Nanobody variants against a PH domain-containing protein

The target was a PH domain-containing protein, with the sequence: MERLLSHSITPTDKPEWLLKLQRAINQGYSLRGIENSEKGWRELKDFVDWFIYKLYDRRDIMVRSRITSCLMVEDGQTQLLIKRNGKLIQTYYISK

The starting nanobody was: QVQLVESGGGMVQPGGSLRLSCAASGFTFDHFFDSWVRRAPGKGPEWVSTILERIAFIDYADSVKGRFTISRDNAKNTLYLQMNSLKPEDTALYYCAKQRMSQPEEYQYWGQGTQVTVSS

Co-folded model of the target and the binder:
Amino acid sequence: MERLLSHSITPTDKPEWLLKLQRAINQGYSLRGIENSEKGWRELKDFVDWFIYKLYDRRDIMVRSRITSCLMVEDGQTQLLIKRNGKLIQTYYISK
Amino acid sequence: QVQLVESGGGMVQPGGSLRLSCAASGFTFDHFFDSWVRRAPGKGPEWVSTILERIAFIDYADSVKGRFTISRDNAKNTLYLQMNSLKPEDTALYYCAKQRMSQPEEYQYWGQGTQVTVSS
Repeated sequence: MERLLSHSITPTDKPEWLLKLQRAINQGYSLRGIENSEKGWRELKDFVDWFIYKLYDRRDIMVRSRITSCLMVEDGQTQLLIKRNGKLIQTYYISK
Repeated sequence: QVQLVESGGGMVQPGGSLRLSCAASGFTFDHFFDSWVRRAPGKGPEWVSTILERIAFIDYADSVKGRFTISRDNAKNTLYLQMNSLKPEDTALYYCAKQRMSQPEEYQYWGQGTQVTVSS
């Protein structure tokens, strides 16, 4: 299990839904880390996608805002990207 | 064949406690979120609580935090909801539901529900 790190591109007034998402990811993975494998990253992505869906269901995100996640592999390194309306707002990664 | 069966509902006075159970069959439990959802008279479904034990994740609706506790017994394939300090507003039909991690837009499996009634 490896430590999951994060980088936020939203520099100021983070909306409360983003803070809720950040806390949920930290709760789900801060105690255990992440398995650095295709299955480990897919599980993280599925958890994040589930939580984003719940934010919509609870109306914490406006329906006109599209929040998505995707996995990106670059130079043998995997990241989970979170985008708002196509623009990157947060990444999760493991240090080499 | 997948089946979910809730039990443990009943009538209680305000301040009382109940423990709901949801027995599951025909599953492997590794890839599902387990949730409690309730439907009060005249209202739509309201999410109550979710557990994903594989990663030690538990969450609650604000209206039940501190009063309800979700848990699992993996050996019995059973999901529980311990409900304390019950209020009339908790009166509802309570369902257990399971959702595949890869399909966040719907619950794939539901039970038939167990009725909880809180009244004087």

All structures and outcomes here came from comparing computed predictions, and none was measured.

The first candidate made two changes in CDR2, T50I and F57V (numbering is sequential along each chain). Thr50 had rested against the target's Trp50, and Phe57 against its helical residues Ala24, Phe47, Trp50 and Phe51. Predicted binding strength was lower than for the starting design, which remained the incumbent. The variant could not be placed reliably on the target. Valine was probably too small to cover that aromatic patch, although T50I may have contributed.

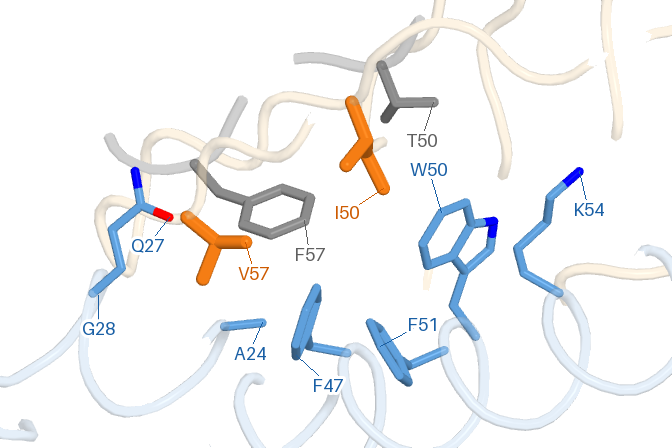
F57V and T50I near target Phe47, Trp50 and Phe51, with old side chains in gray, new ones in orange and target residues in blue. These views use one predicted model apiece and draw its polar contacts as dashes; the discussion ignores those that don't recur across predictions.

The next candidate paired P104V and E105F in CDR3. Pro104 had touched target Asp49, Trp50 and Tyr53, while Glu105 lay against Tyr53 and made a backbone hydrogen bond to it. Modelled engagement of the target waned, and no dependable pose emerged. Losing proline's rigidity may have loosened the loop, but the two changes were not separated.

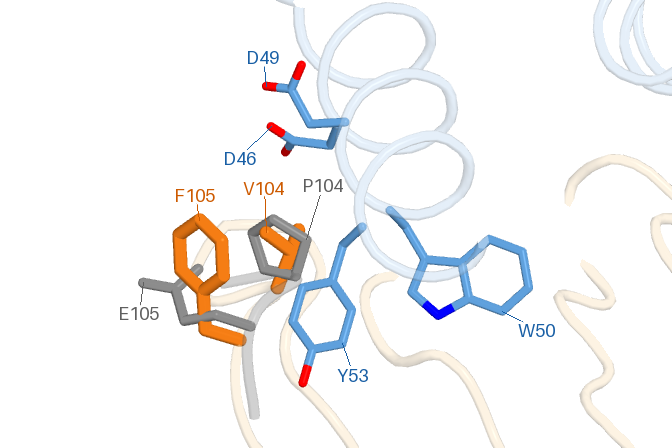
P104V and E105F near target Asp49, Trp50 and Tyr53.

F33A in CDR1 then came with R54K and I55F in CDR2. On the target, Phe33 had touched Phe47 and Trp50, Arg54 had a salt bridge to Glu43 and a backbone hydrogen bond to Arg32, and Ile55 had met Gly28, Tyr29 and Phe47. With these changes, the predicted complex seemed more tightly bound, and this became the incumbent. Ala33 still touched Trp50, Lys54 kept the salt bridge, and Phe55 reached target Ile34, Leu44 and Phe47. The binder's Leu52 gained contact with Phe47 and Trp50, suggesting that the redistributed bulk let CDR2 settle onto those rings.

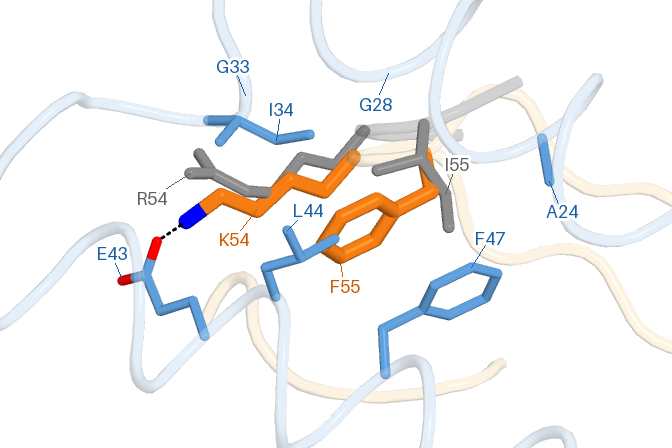
I55F and R54K near target Ile34, Glu43, Leu44 and Phe47, with the old binder laid onto the new pose.

M101F and E105Y followed in CDR3, where Met101 now lay against target Asp46, Phe47 and Trp50, and Glu105 against Tyr53. The prediction classed the pair as affinity-reducing. Both new rings kept the same partners, but the binder's Pro104 lost a backbone hydrogen bond to target Lys54. The added bulk may have nudged the loop out of position.

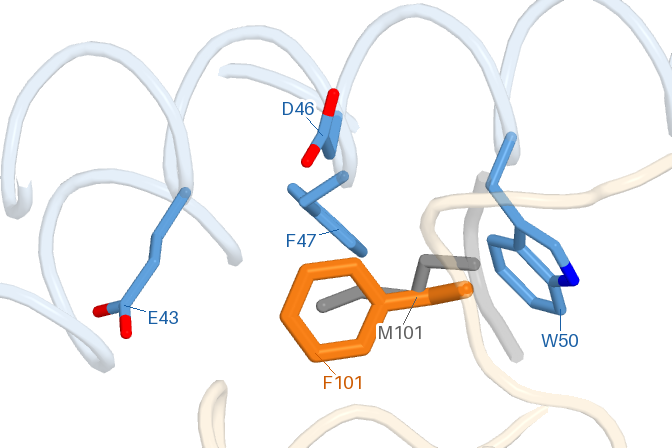
M101F near target Asp46, Phe47 and Trp50.

M101K alone replaced the same methionine beside target Asp46, Phe47 and Trp50. Computed binding strength was far lower than for the incumbent, and the pose was uncertain. Although Asp46 offered a possible charge partner, the likely explanation was that burying a charge against aromatic rings cost more than a salt bridge could repay.

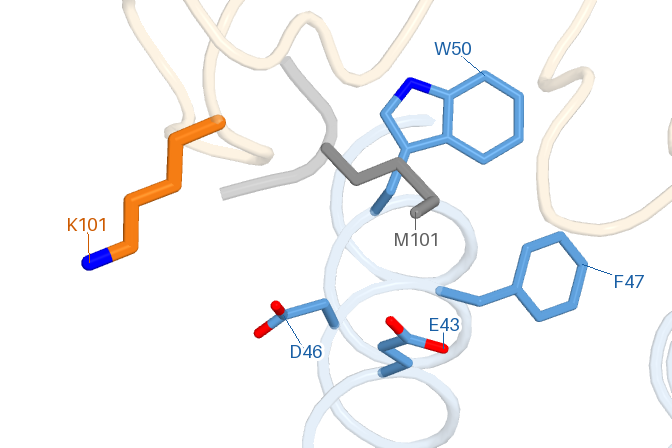
M101K near target Glu43, Asp46, Phe47 and Trp50.

Another candidate combined K54A and F55I in CDR2 with P104Y in CDR3. Lys54 had paired with target Glu43, and Phe55 had touched Ile34, Leu44 and Phe47. Pro104 had met target Trp50 and Tyr53, with a backbone hydrogen bond to the target's own Lys54. Predicted engagement waned sharply, leaving no trustworthy contacts to inspect. Removing a salt bridge while reshaping two nonpolar contacts plausibly weakened both loops.

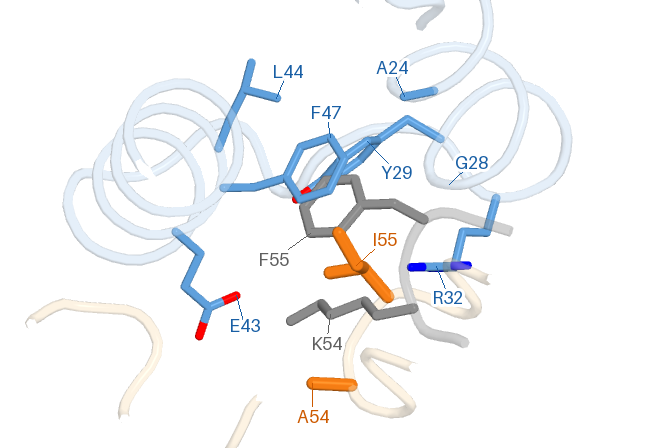
F55I and K54A near target Glu43, Leu44 and Phe47.

K54S, A56L and P104L again altered the residues facing target Glu43, Trp50 and Tyr53, along with CDR2's Ala56, which had only grazed target Gln27 and Leu31. With this set, the complex was predicted to be much more loosely bound, and its arrangement was unclear. This candidate and the previous one both removed the positive charge at 54 and the proline at 104, making either loss a reasonable suspect.

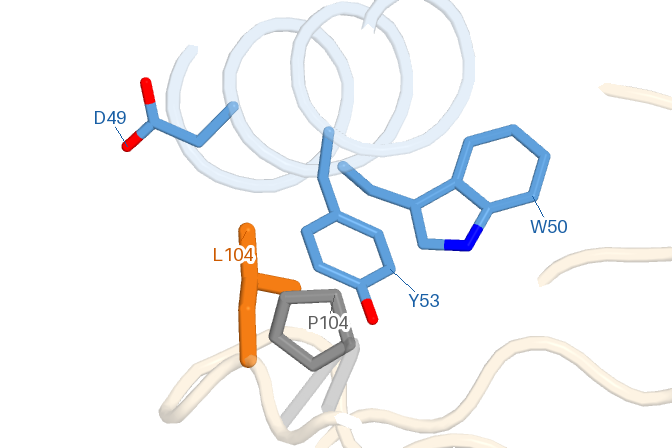
P104L near target Asp49, Trp50 and Tyr53.

F55G in CDR2 was tried with S102Y in CDR3. Phe55 had sat against target Ile34, Leu44 and Phe47, whereas Ser102 scarcely reached Asp46. The pair was computed to be strongly affinity-reducing, with no reliable placement. Glycine presumably left the hydrophobic patch uncovered and made the loop more flexible, though crowding by the tyrosine could not be excluded.

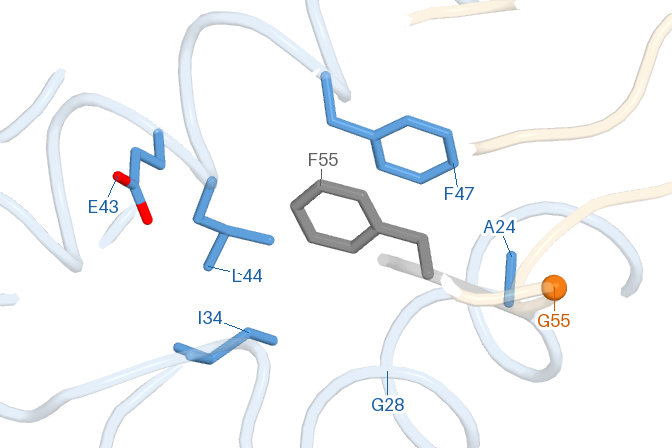
F55G near target Ile34, Leu44 and Phe47, with the variant laid onto the earlier design's pose.

Next came K54R and M101L, replacing the lysine paired with target Glu43 and the methionine against Asp46, Phe47 and Trp50. Predicted binding strength was higher than for the incumbent, so both changes were carried forward. Arg54 kept the salt bridge and hydrogen-bonded to the backbone of target Gly28 and Gly33, although it also lay against the like-charged Arg32. Leu101 kept methionine's partners. Arginine's greater capacity for hydrogen bonding may have helped, as may leucine's fit, but neither was tested alone.

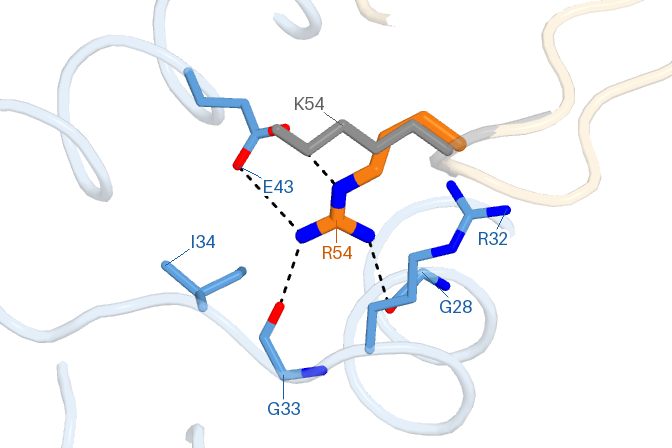
K54R near target Gly28, Arg32, Gly33 and Glu43.

H31R, E53F and L101V changed one residue in each CDR. His31 had touched target Glu43, Glu53 had formed a salt bridge with Arg32, and Leu101 had met Asp46, Phe47 and Trp50. Modelled engagement persisted about unchanged, and the incumbent stayed. Arg31 sat near the target's like-charged Lys39, Phe53 found no steady partner, and Val101 lost Phe47. New contacts from the binder's Leu52 to target Trp50 and from its Phe57 to target Ala24 may have compensated.

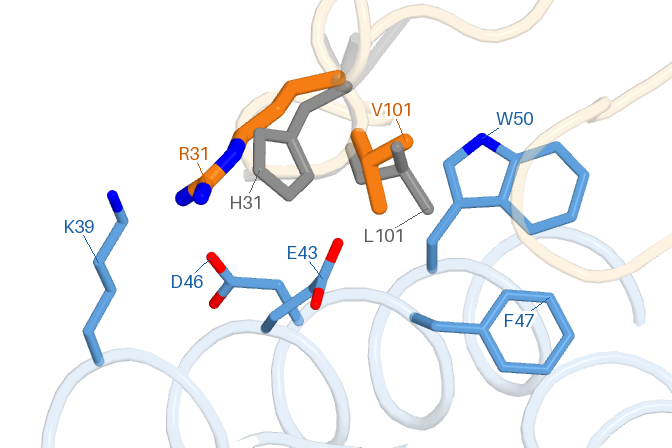
L101V and H31R near target Lys39, Glu43, Asp46 and Trp50.

R54Y and F57L in CDR2 were combined with S102G in CDR3. Arg54 had engaged target Gly28, Arg32, Gly33 and Glu43, Phe57 had leaned on Lys20, Trp50 and Phe51, and Ser102 had brushed Asp46. With these changes, the modelled complex seemed far more loosely bound and had no well-defined pose. Tyrosine could not supply a salt bridge and leucine offered less surface than phenylalanine, so either could have been responsible, as could glycine's flexibility.

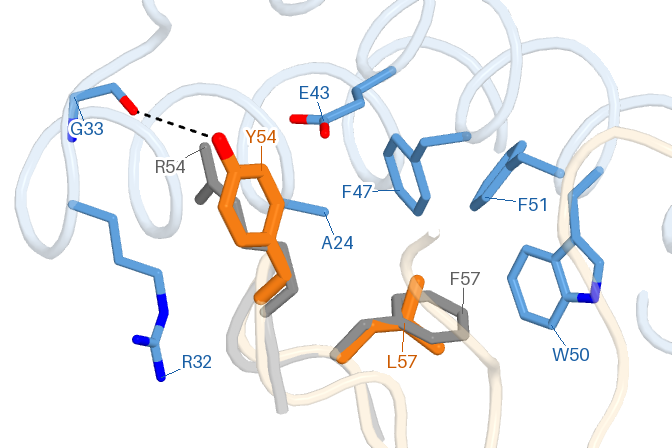
R54Y and F57L near target Arg32, Glu43, Trp50 and Phe51.

L52V shortened a single CDR2 side chain that had touched target Phe47. The prediction classed it as affinity-enhancing, and it joined the incumbent. Val52 contacted both Phe47 and Trp50, while the binder's His31 gained a hydrogen bond to target Glu43 and its Phe57 reached target Ala24. The smaller residue probably let the surrounding surfaces fit together more closely.

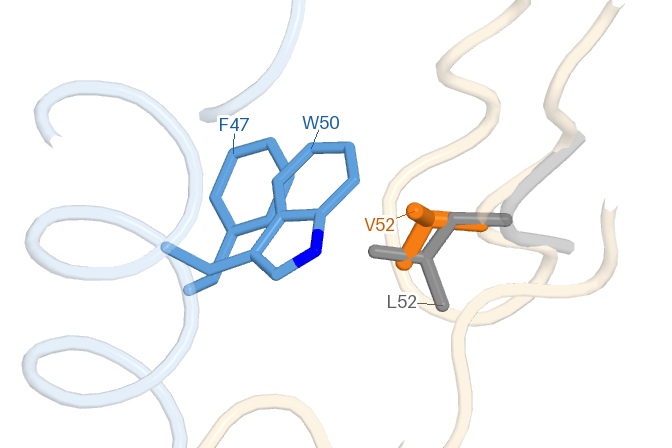
L52V near target Phe47 and Trp50.

F29D and D30S altered two CDR1 residues that had no consistent contact with the target. Expected binding strength was about level with the incumbent, and the changes were not kept. Neither new residue found a steady partner, which likely explained the tolerance. A backbone hydrogen bond appeared between the binder's Ala56 and target Gln27, without evident benefit.

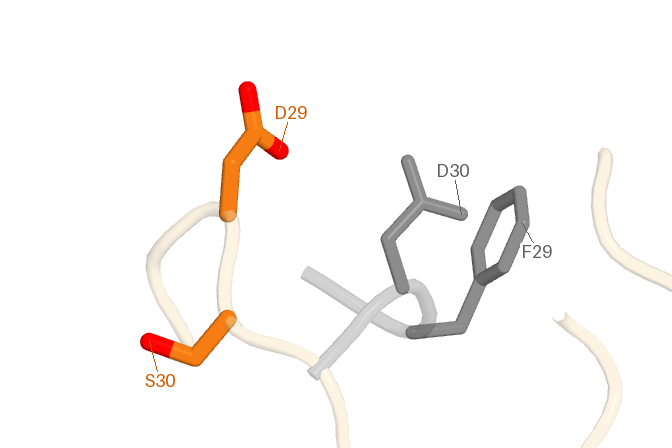
D30S and F29D, with the old binder laid onto the new pose and no target residue close enough to draw.

Q99N, L101P and E105Y all fell in CDR3. Gln99 had hydrogen-bonded to target Trp50 and Lys54, Leu101 had covered Asp46, Phe47 and Trp50, and Glu105 had touched Tyr53. Predicted engagement waned. Asn99 made no lasting contact, Pro101 only skimmed Asp46, and Tyr105 stayed on Tyr53. In CDR1, Phe32 picked up leucine's former partners, but His31 lost target Glu43 and Ala33 lost Trp50. The shorter residues at 99 and 101 seemed to lack the necessary reach.

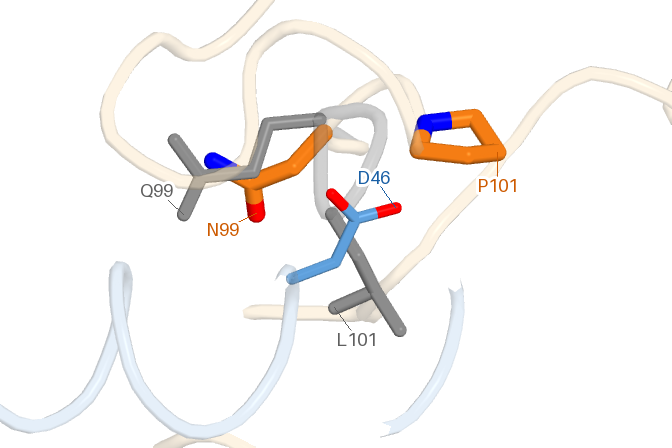
L101P and Q99N with target Asp46, the old binder laid onto the new pose.

F55I and F57W were paired in CDR2. Phe55 had touched target Gly28, Leu44 and Phe47, and Phe57 had spanned Lys20, Ala24, Phe47, Trp50 and Phe51. With both, the computed complex seemed more loosely bound. Ile55 traded Leu44 for target Tyr29 and Arg32, while Trp57 kept the aromatic contacts, lost Lys20 and hydrogen-bonded to Gln27. New backbone hydrogen bonds formed, but the binder's Glu53 lost its salt bridge to Arg32 and its His31 the hydrogen bond to Glu43. The loop may have shifted at a net cost.

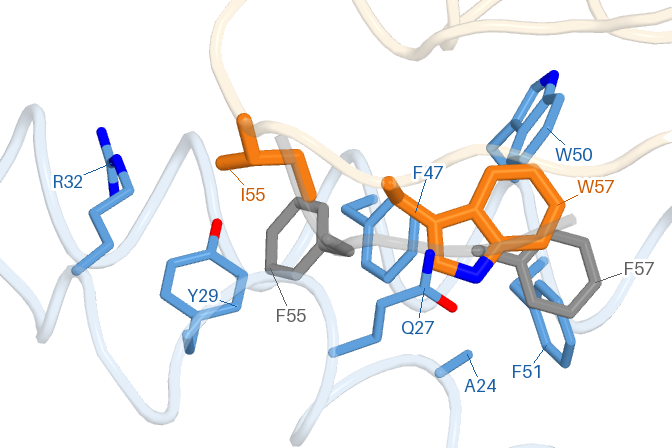
F57W and F55I near target Gln27, Tyr29, Phe47 and Trp50.

E53D and F55M, also in CDR2, replaced the glutamate paired with target Arg32 and the ring against Gly28, Leu44 and Phe47. Predicted binding strength was higher than for the incumbent, which this candidate replaced. Asp53 kept the salt bridge and added a backbone hydrogen bond to Arg32, and Met55 touched Gly28 and Phe47. The binder's Ala56 gained contact with target Leu31 and Arg32 and a backbone hydrogen bond to Gln27, although its Arg54 and Pro104 gave up hydrogen bonds. A shorter acid and a flexible hydrophobe may together have seated the loop better.

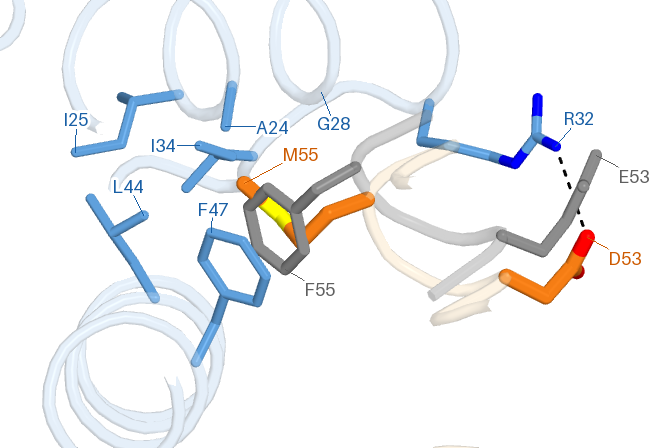
F55M and E53D near target Gly28, Arg32 and Phe47.

V52L put leucine back where the binder's valine had touched target Phe47 and Trp50. Modelled engagement waned steeply, so valine stayed. Leu52 reached only Phe47, the binder's Arg54 lost its hydrogen bond to target Gly33, and its Ala56 lost the Gln27 bond and Leu31 contact. Consistent with the earlier comparison, the longer side chain appeared to prop CDR2 away from the target.

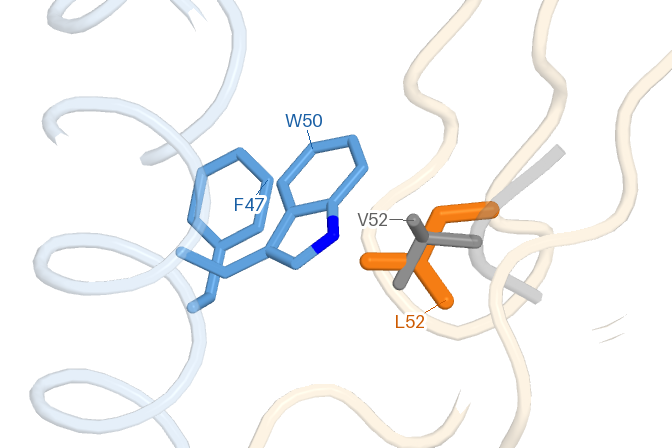
V52L near target Phe47 and Trp50.

The best design overall was therefore the one from the E53D and F55M candidate, differing from the start by F33A, L52V, E53D, I55M and M101L. It was predicted to bind far better than the start, with a confidently modelled interface.

Its sequence was: QVQLVESGGGMVQPGGSLRLSCAASGFTFDHFADSWVRRAPGKGPEWVSTIVDRMAFIDYADSVKGRFTISRDNAKNTLYLQMNSLKPEDTALYYCAKQRLSQPEEYQYWGQGTQVTVSS

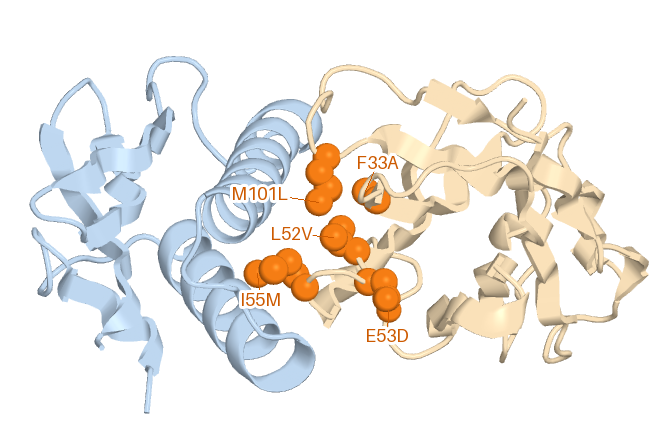
The whole final complex, with the target in pale blue, the binder in pale orange and side chains that differ from the start as orange spheres.

The predictions favored a binder that covered the target's Phe47 and Trp50 with nonpolar side chains of closely matched size. Valine at binder position 52 had the clearest support, having been compared with leucine in both directions. Around it, the favored combination was alanine at 33, methionine at 55, phenylalanine at 57 and a medium hydrophobe such as leucine at 101, with proline at 104 against target Trp50 and Tyr53.

At the rim, the predictions favored complementary polar groups: aspartate at binder position 53 for target Arg32, arginine at 54 for target Glu43, and glutamine at 99 for target Trp50 and Lys54. In the final model, the binder's Ala56 also bonded through its backbone to target Gln27, and its Asp59, never varied, formed salt bridges with target Lys20 and Arg58. Binder positions 29 and 30 seemed to matter little.

The clearest things to avoid were leucine at 52 in the final background and lysine at 101. Candidates that removed the positive charge at 54, put glycine at 55, replaced Phe57 or Pro104, or placed an aromatic ring at 105 also fared worse in the predictions, though always alongside other changes.